Side-chain recognition of a DUF1659 domain by a nanobody

The target was a DUF1659 domain-containing protein from Lactobacillaceae, possibly represented here by just one domain.

Target sequence: MQTNWQKTTITFILGTDDQPAKITLQHAIAAPDAKQVAAFGGYLAGLTGLPFRTALVATQNAVA

Starting nanobody: QVQLVESGGGLVQPGGSLRLSCAASGFTSSIRIMAWFRQAPGKEREGVSWLGVRTGKTTYVDSVKDRFTISRHNANNTVYLQMNMLKPEDTAIYYCAAFVLYRGSGVFDYTIYWGQGTQVTVSS

In silico complex, binder last:
């Protein structure tokens, strides 16, 4: 069985437990660096005025 | 639905300046972030500058800090990127992006809309 990387999606979770907000990047690189992801979460927090909570990285691979 | 049209690209000599424009139309009242990205040949698309529409806050990647300025004209929903002291490394297709707030049940979601891009070439 072989797998081929197709895409990586990063979802940034901002806001509070009562009012979470999500920003999704659909065309991330295959192996995003955790420091870069965290740094961008900080940028989004500053730009939106919402606290950064976490980021979720999802990778999709095709199976031949 | 948001539509973005970039303009202002072109050929410029090193050390020169160029001003890009991005006109937003459609459902623009929910835009929360306007941004510029760029993609050089053979490279991944990278962020350049961001503007928080509500906060007024701006952010730049280090490689363009102090050379590029993002600004916004509220009256016509247009965002600009003033690019000074241009270098050959700045050669790329520049894309405008709008981060638009969508309200779902119990969750706020952002959708990102992209323009088709404008070419900037820095060459002597």

The site combined a strand (P20 to L25), its flanking loops, and a largely hydrophobic helical face bearing F40, Y43 and L47. At the outset the nanobody's CDR3 lay along the strand and its CDR2 rested on the helix. Residues are numbered sequentially along each chain, without an antibody numbering scheme.

Every structure and every verdict on binding came from computation, and none from measurement. Each mutant was built from, and compared with, the best design so far, called the incumbent.

1. Binding was evaluated for W50Y/K57F, which greatly helped it in the prediction. In CDR2, Y50 kept the tryptophan's contacts with target F40 and L47. Whereas K57 had lain only against target G46, F57 also reached Y43 and L47. Exchanging a charged side chain for an aromatic ring plausibly suited this nonpolar face, although the two replacements could not be credited separately. The mutant became the incumbent.

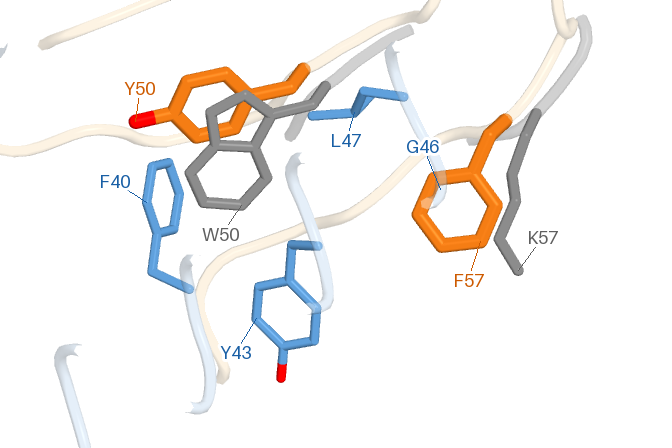
W50Y/K57F beside target F40, Y43, G46 and L47, with old side chains gray, new ones orange and target residues blue, as in all close-ups. These views use one predicted model apiece and draw its polar contacts as dashes; the text goes by what most predictions agree on, which may be fewer bonds.

2. G52R/Y110E seemed, by computation, to hurt binding severely. G52 in CDR2 had only grazed target L47, while Y110 in CDR3 had hydrogen-bonded backbone to backbone with target K22 and rested on I23. The mutant yielded no reliable pose and was discarded. Both replacements put charge near hydrophobic groups, and either could have been responsible.

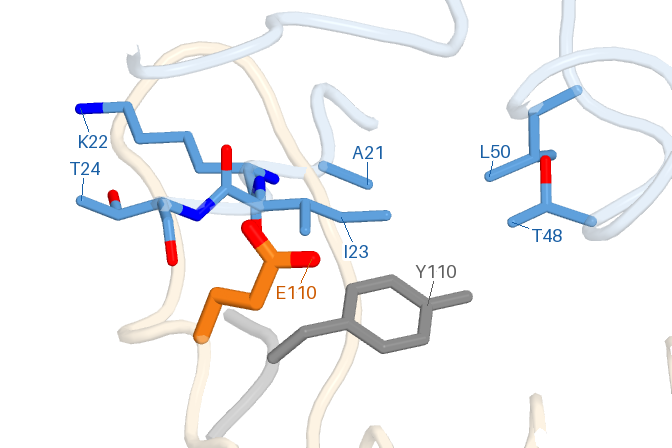
Y110E, with the mutant laid onto the earlier design's pose, near target A21, K22, I23, T24, T48 and L50.

3. With F108L/D109M, predicted binding held steady. In CDR3, L108 preserved the phenylalanine's backbone hydrogen bonds to target P20 and K22 and its contact with A21, and added contact with Q19. M109 lay against target K22, which D109 had scarcely reached. The extra contacts brought no evident net benefit, and the incumbent was retained.

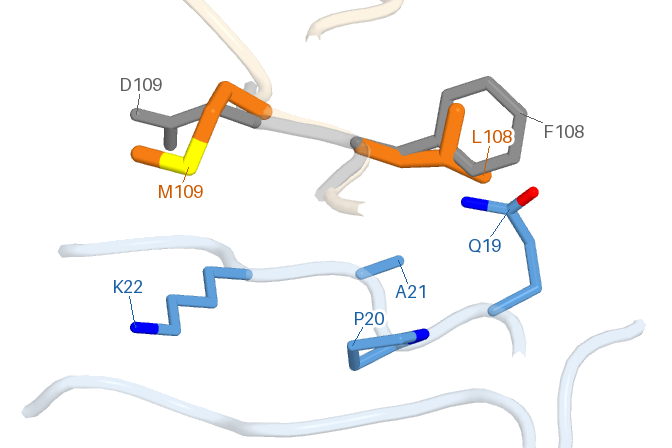
F108L/D109M beside target Q19, P20, A21 and K22.

4. Evaluation of Y50K/F57Y predicted a large loss of binding. Binder Y50 had covered target F40 and L47, and F57 had covered Y43, G46 and L47, but the mutant could not be placed with confidence. A lysine charge against a nonpolar helix seemed the likelier fault, though the hydroxyl added at position 57 could not be cleared. Neither replacement was kept.

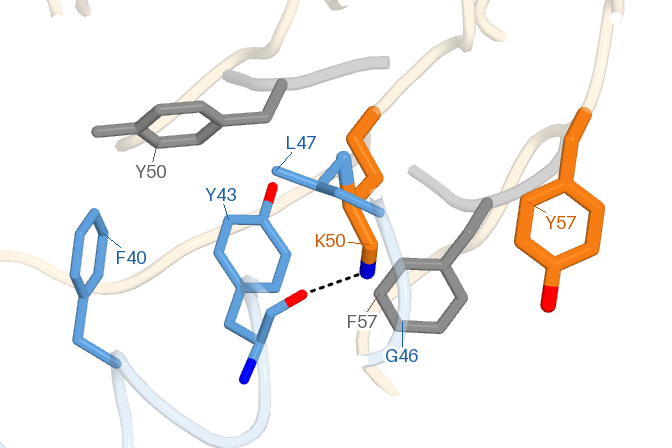
Y50K/F57Y beside target F40, Y43, G46 and L47.

5. F99N appeared to hurt modelled binding badly. F99, in CDR3, had pressed against I23 and L25 of the target strand, and without it no dependable pose emerged. Asparagine is smaller and polar, so it probably could not cover these aliphatic side chains as the ring had. This single replacement marked position 99 as important, and phenylalanine stayed.

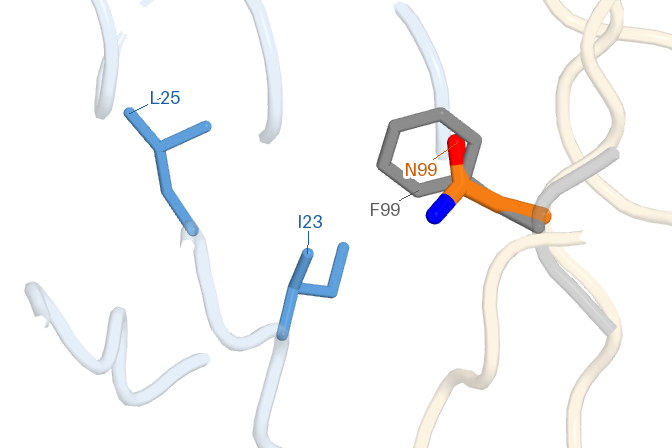
F99N beside target I23 and L25.

6. For F108L/I112N, predicted binding improved. L108 again added target Q19 to its contacts. Further along CDR3, I112 had merely brushed target T24 and L25, whereas N112 formed a main-chain hydrogen bond with T24, rested on L25 and hydrogen-bonded to the backbone of Q26.

   The nanobody framework also engaged, with F37 meeting target F40, E44 meeting I29, and R45 hydrogen-bonding to the backbone of H27. In exchange, binder T55 lost its hold on G46 and L47, and F57 left L47. Longer pairing with the strand probably favored this arrangement, but I112N was not tested alone. Both replacements entered the incumbent.

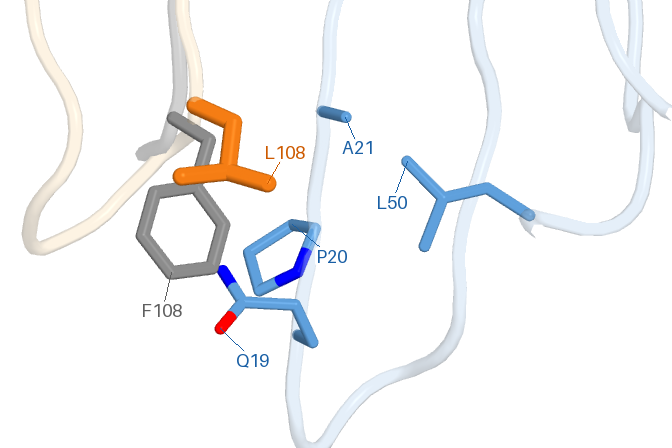
F108L beside target Q19, P20, A21 and L50.

7. When L108I/T111V was evaluated, it strongly hurt predicted binding. L108 had fitted against target Q19 and A21 while its backbone paired with P20 and K22; binder T111 had only skirted T24 and Q26. No trustworthy pose remained, and the mutant was dropped. Isoleucine branches closer to the backbone than leucine, and valine lacks threonine's hydroxyl, but the earlier contacts did not explain so large an effect from such modest changes.

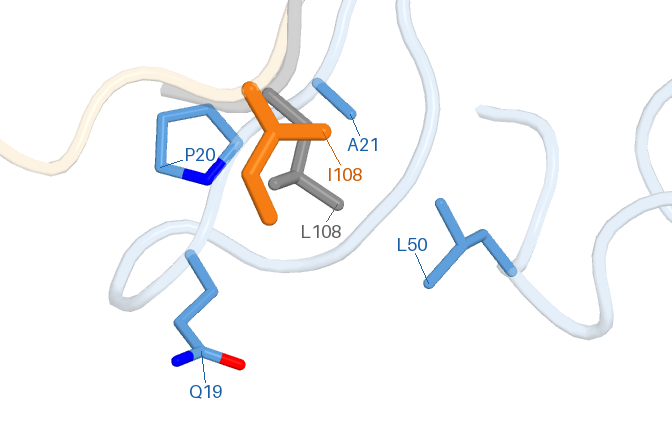
L108I beside target Q19, P20, A21 and L50.

8. Y50W/Y110F seemed very damaging to computed binding. The pose shifted. W50 still touched target F40 and L47 but lacked the tyrosine's contact with Y43. F110 lay against K22, I23 and T48 and kept the backbone bond to K22, yet lost the one to T24. Binder I33, T55 and F57 gained contacts on the helix as framework F37, E44 and R45 disengaged. Either the larger ring or the missing hydroxyl may have displaced the nanobody, so both tyrosines were retained.

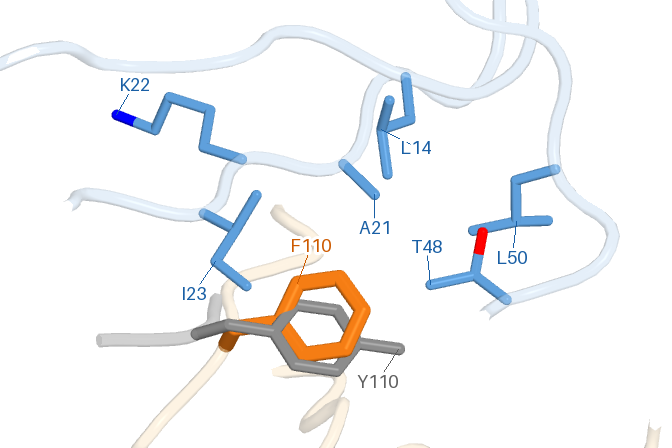
Y110F beside target L14, A21, K22, I23, T48 and L50.

9. With Y50F/F99V, predicted binding deteriorated sharply. In the incumbent, Y50 had spanned target F40, Y43 and L47, while F99 bridged strand and helix through I23, L25 and F40. The mutant had no convincing pose and was rejected. Valine was probably too short to make that bridge, in keeping with the result for F99N, although loss of the Y50 hydroxyl may have contributed.

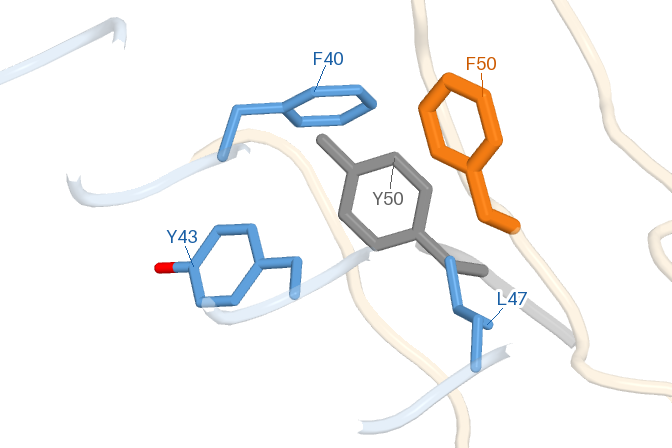
Y50F beside target F40, Y43 and L47.

10. Binding was modelled for L108H, which hurt it considerably. Histidine made no consistent contact with the target, forfeiting both the leucine's fit against Q19 and A21 and its backbone bonds to P20 and K22. Neighboring binder G106 and V107 let go of Q19 and P20, and R45 lost its bond to H27, while F57 regained L47. Since phenylalanine had been accommodated here, the polarity of the ring was a likelier cause than its bulk. Leucine stayed.

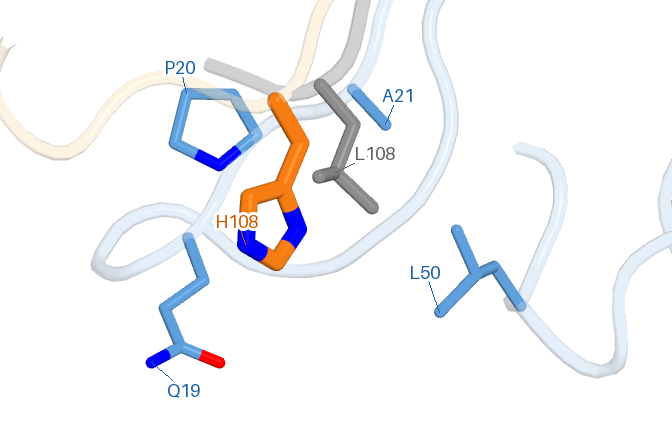
L108H beside target Q19, P20, A21 and L50.

11. Y110R looked highly unfavorable for predicted binding. Y110 had paired with the backbone of target K22 and T24 and rested on I23; in a shifted pose, R110 only grazed Q26. Binder F99 lost I23 and F40, and F37 also left F40. New contacts from binder L101 to A21 and I23, and from T55 to T48, did not compensate. A flexible, charged side chain apparently could not stand in for tyrosine beside I23, and the mutant was set aside.

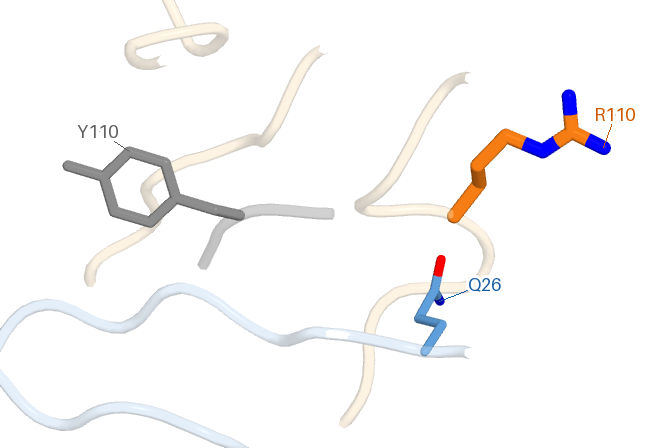
Y110R with target Q26, the old binder laid onto the new pose.

12. For D109M alone, computed binding improved. By this stage binder D109 both touched target K22 and formed a salt bridge with it. Methionine kept the contact without the charge pairing, and binder T111 gained a hydrogen bond to target Q26. An exposed salt bridge often contributes little, and methionine may have fitted better along the lysine's hydrocarbon stem. The same replacement had brought no net gain in mutant 3, suggesting that its value depended on its surroundings. This mutant became the incumbent.

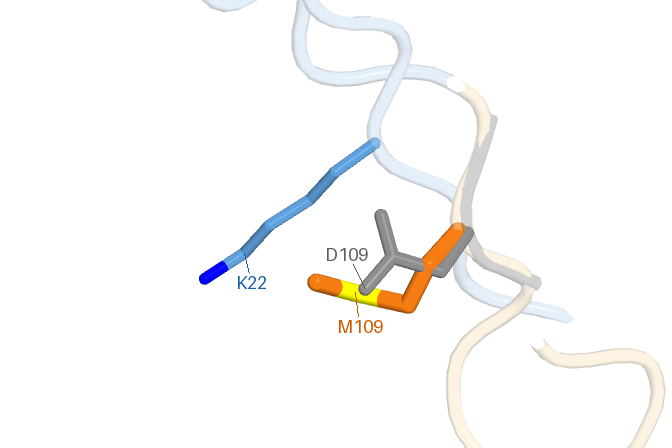
D109M beside target K22.

13. Evaluation of Y50H showed a steep fall in predicted binding. H50 touched the same target residues as the tyrosine, F40, Y43 and L47, and the only contact lost was the bond from binder R45 to the backbone of H27. The contacts thus explained little of the decline. The smaller, more polar ring may have covered the hydrophobic patch less well. Tyrosine was kept.

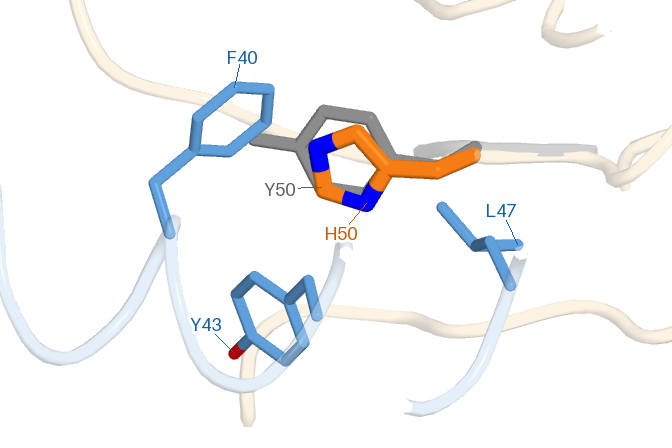
Y50H beside target F40, Y43 and L47.

14. V107D/M109G seemed to hurt modelled binding greatly. In CDR3, D107 gave up the valine's contacts with target P20 and A21 for a salt bridge to K22, which G109 hardly touched. Binder T55 gained hydrogen bonds to the backbone of G46 and L47, but F37, R45 and Y50 lost F40, H27 and Y43, respectively. Charge pairing apparently did not repay the lost nonpolar contact, and glycine may also have loosened the loop. Neither replacement was adopted.

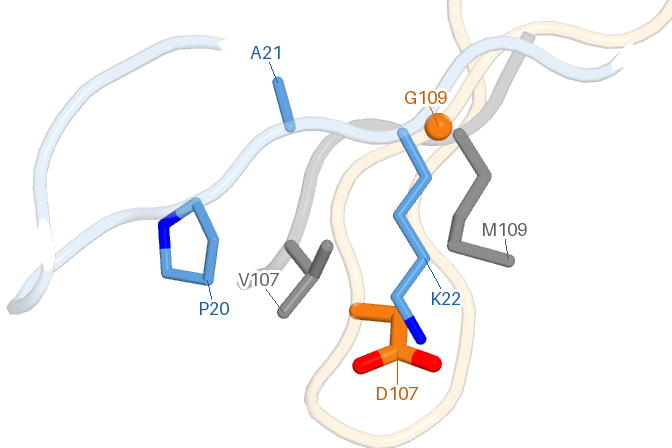
V107D/M109G beside target P20, A21 and K22.

15. With T55R, predicted binding was essentially unchanged. T55, in CDR2, by then had only marginal contact with target L47, and the arginine found no lasting partner. The position probably lay at the rim of the interface, where a long charged side chain could remain in solvent. The incumbent stood.

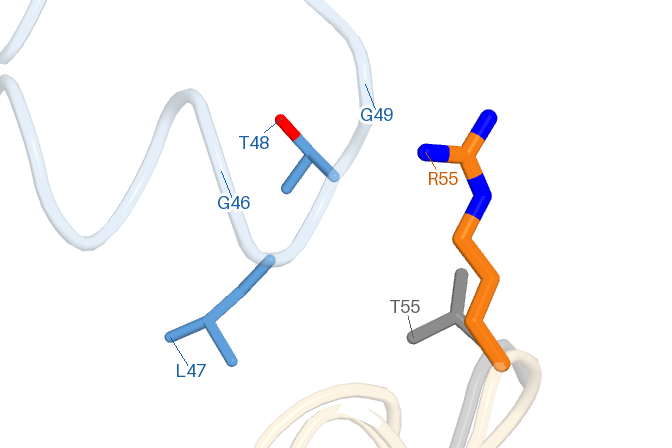
T55R near target G46, L47, T48 and G49.

16. Binding was evaluated for L108P/N112S, which severely hurt it in the prediction. Binder L108 had paired with the backbone of target P20 and K22, and N112 had engaged T24, L25 and Q26. The mutant gave no credible pose and was not kept. Proline lacks the amide hydrogen used in strand pairing, and serine has less reach than asparagine, so either end of the paired segment might have been disturbed.

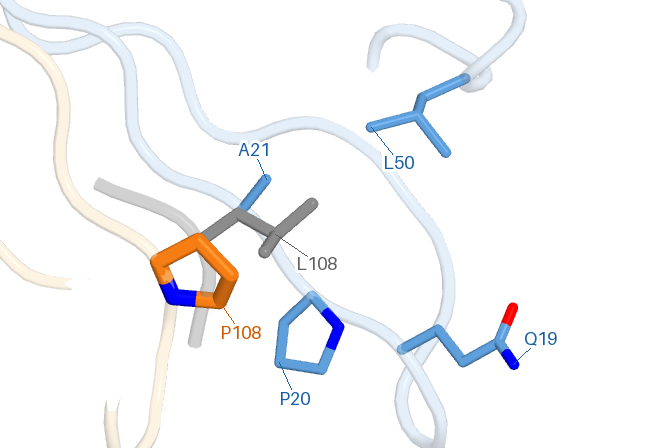
L108P beside target Q19, P20, A21 and L50.

The best design overall was mutant 12, carrying W50Y/K57F/F108L/D109M/I112N. It had a confidently modelled interface and was predicted to bind far better than the starting nanobody.

Final sequence: QVQLVESGGGLVQPGGSLRLSCAASGFTSSIRIMAWFRQAPGKEREGVSYLGVRTGFTTYVDSVKDRFTISRHNANNTVYLQMNMLKPEDTAIYYCAAFVLYRGSGVLMYTNYWGQGTQVTVSS

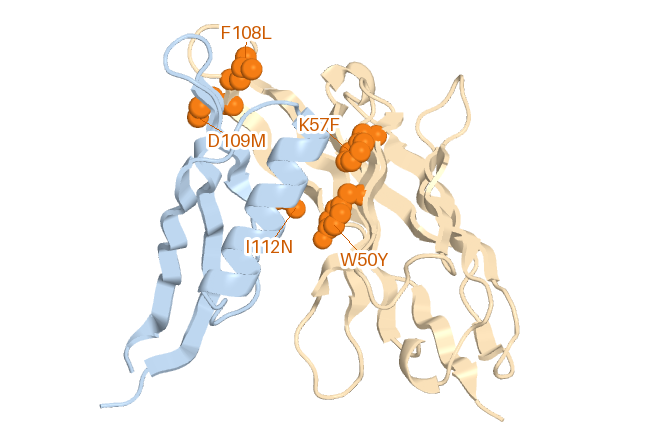
The whole final complex, with the target pale blue, the binder pale orange and side chains that differ from the start shown as orange spheres.

Against this target, the predictions favored a CDR3 that paired with the exposed strand through the backbones of binder positions 108, 110 and 112. The preferred side chains were leucine at 108, tyrosine at 110 against target I23, and asparagine at 112 beside L25 and Q26. Nonpolar V107 and M109 accompanied them, while binder G106, T111 and framework W114 added hydrogen bonds near the ends of the strand.

On the helix, the predictions favored tyrosine at binder position 50 over target F40, Y43 and L47, with phenylalanine at 99 linking F40 to the strand. Framework F37, E44 and R45 extended the interface. F57 arrived with a large predicted gain but made no clear contact in the final model, and position 55 tolerated arginine.

The predictions disfavored small or polar residues at 99, histidine at 50 or 108, and charge at 110. Charge at 50 or 107, and proline or isoleucine at 108, also fared poorly, though only in double mutants. A salt bridge to target K22 appeared dispensable beside close nonpolar fit and unbroken backbone pairing.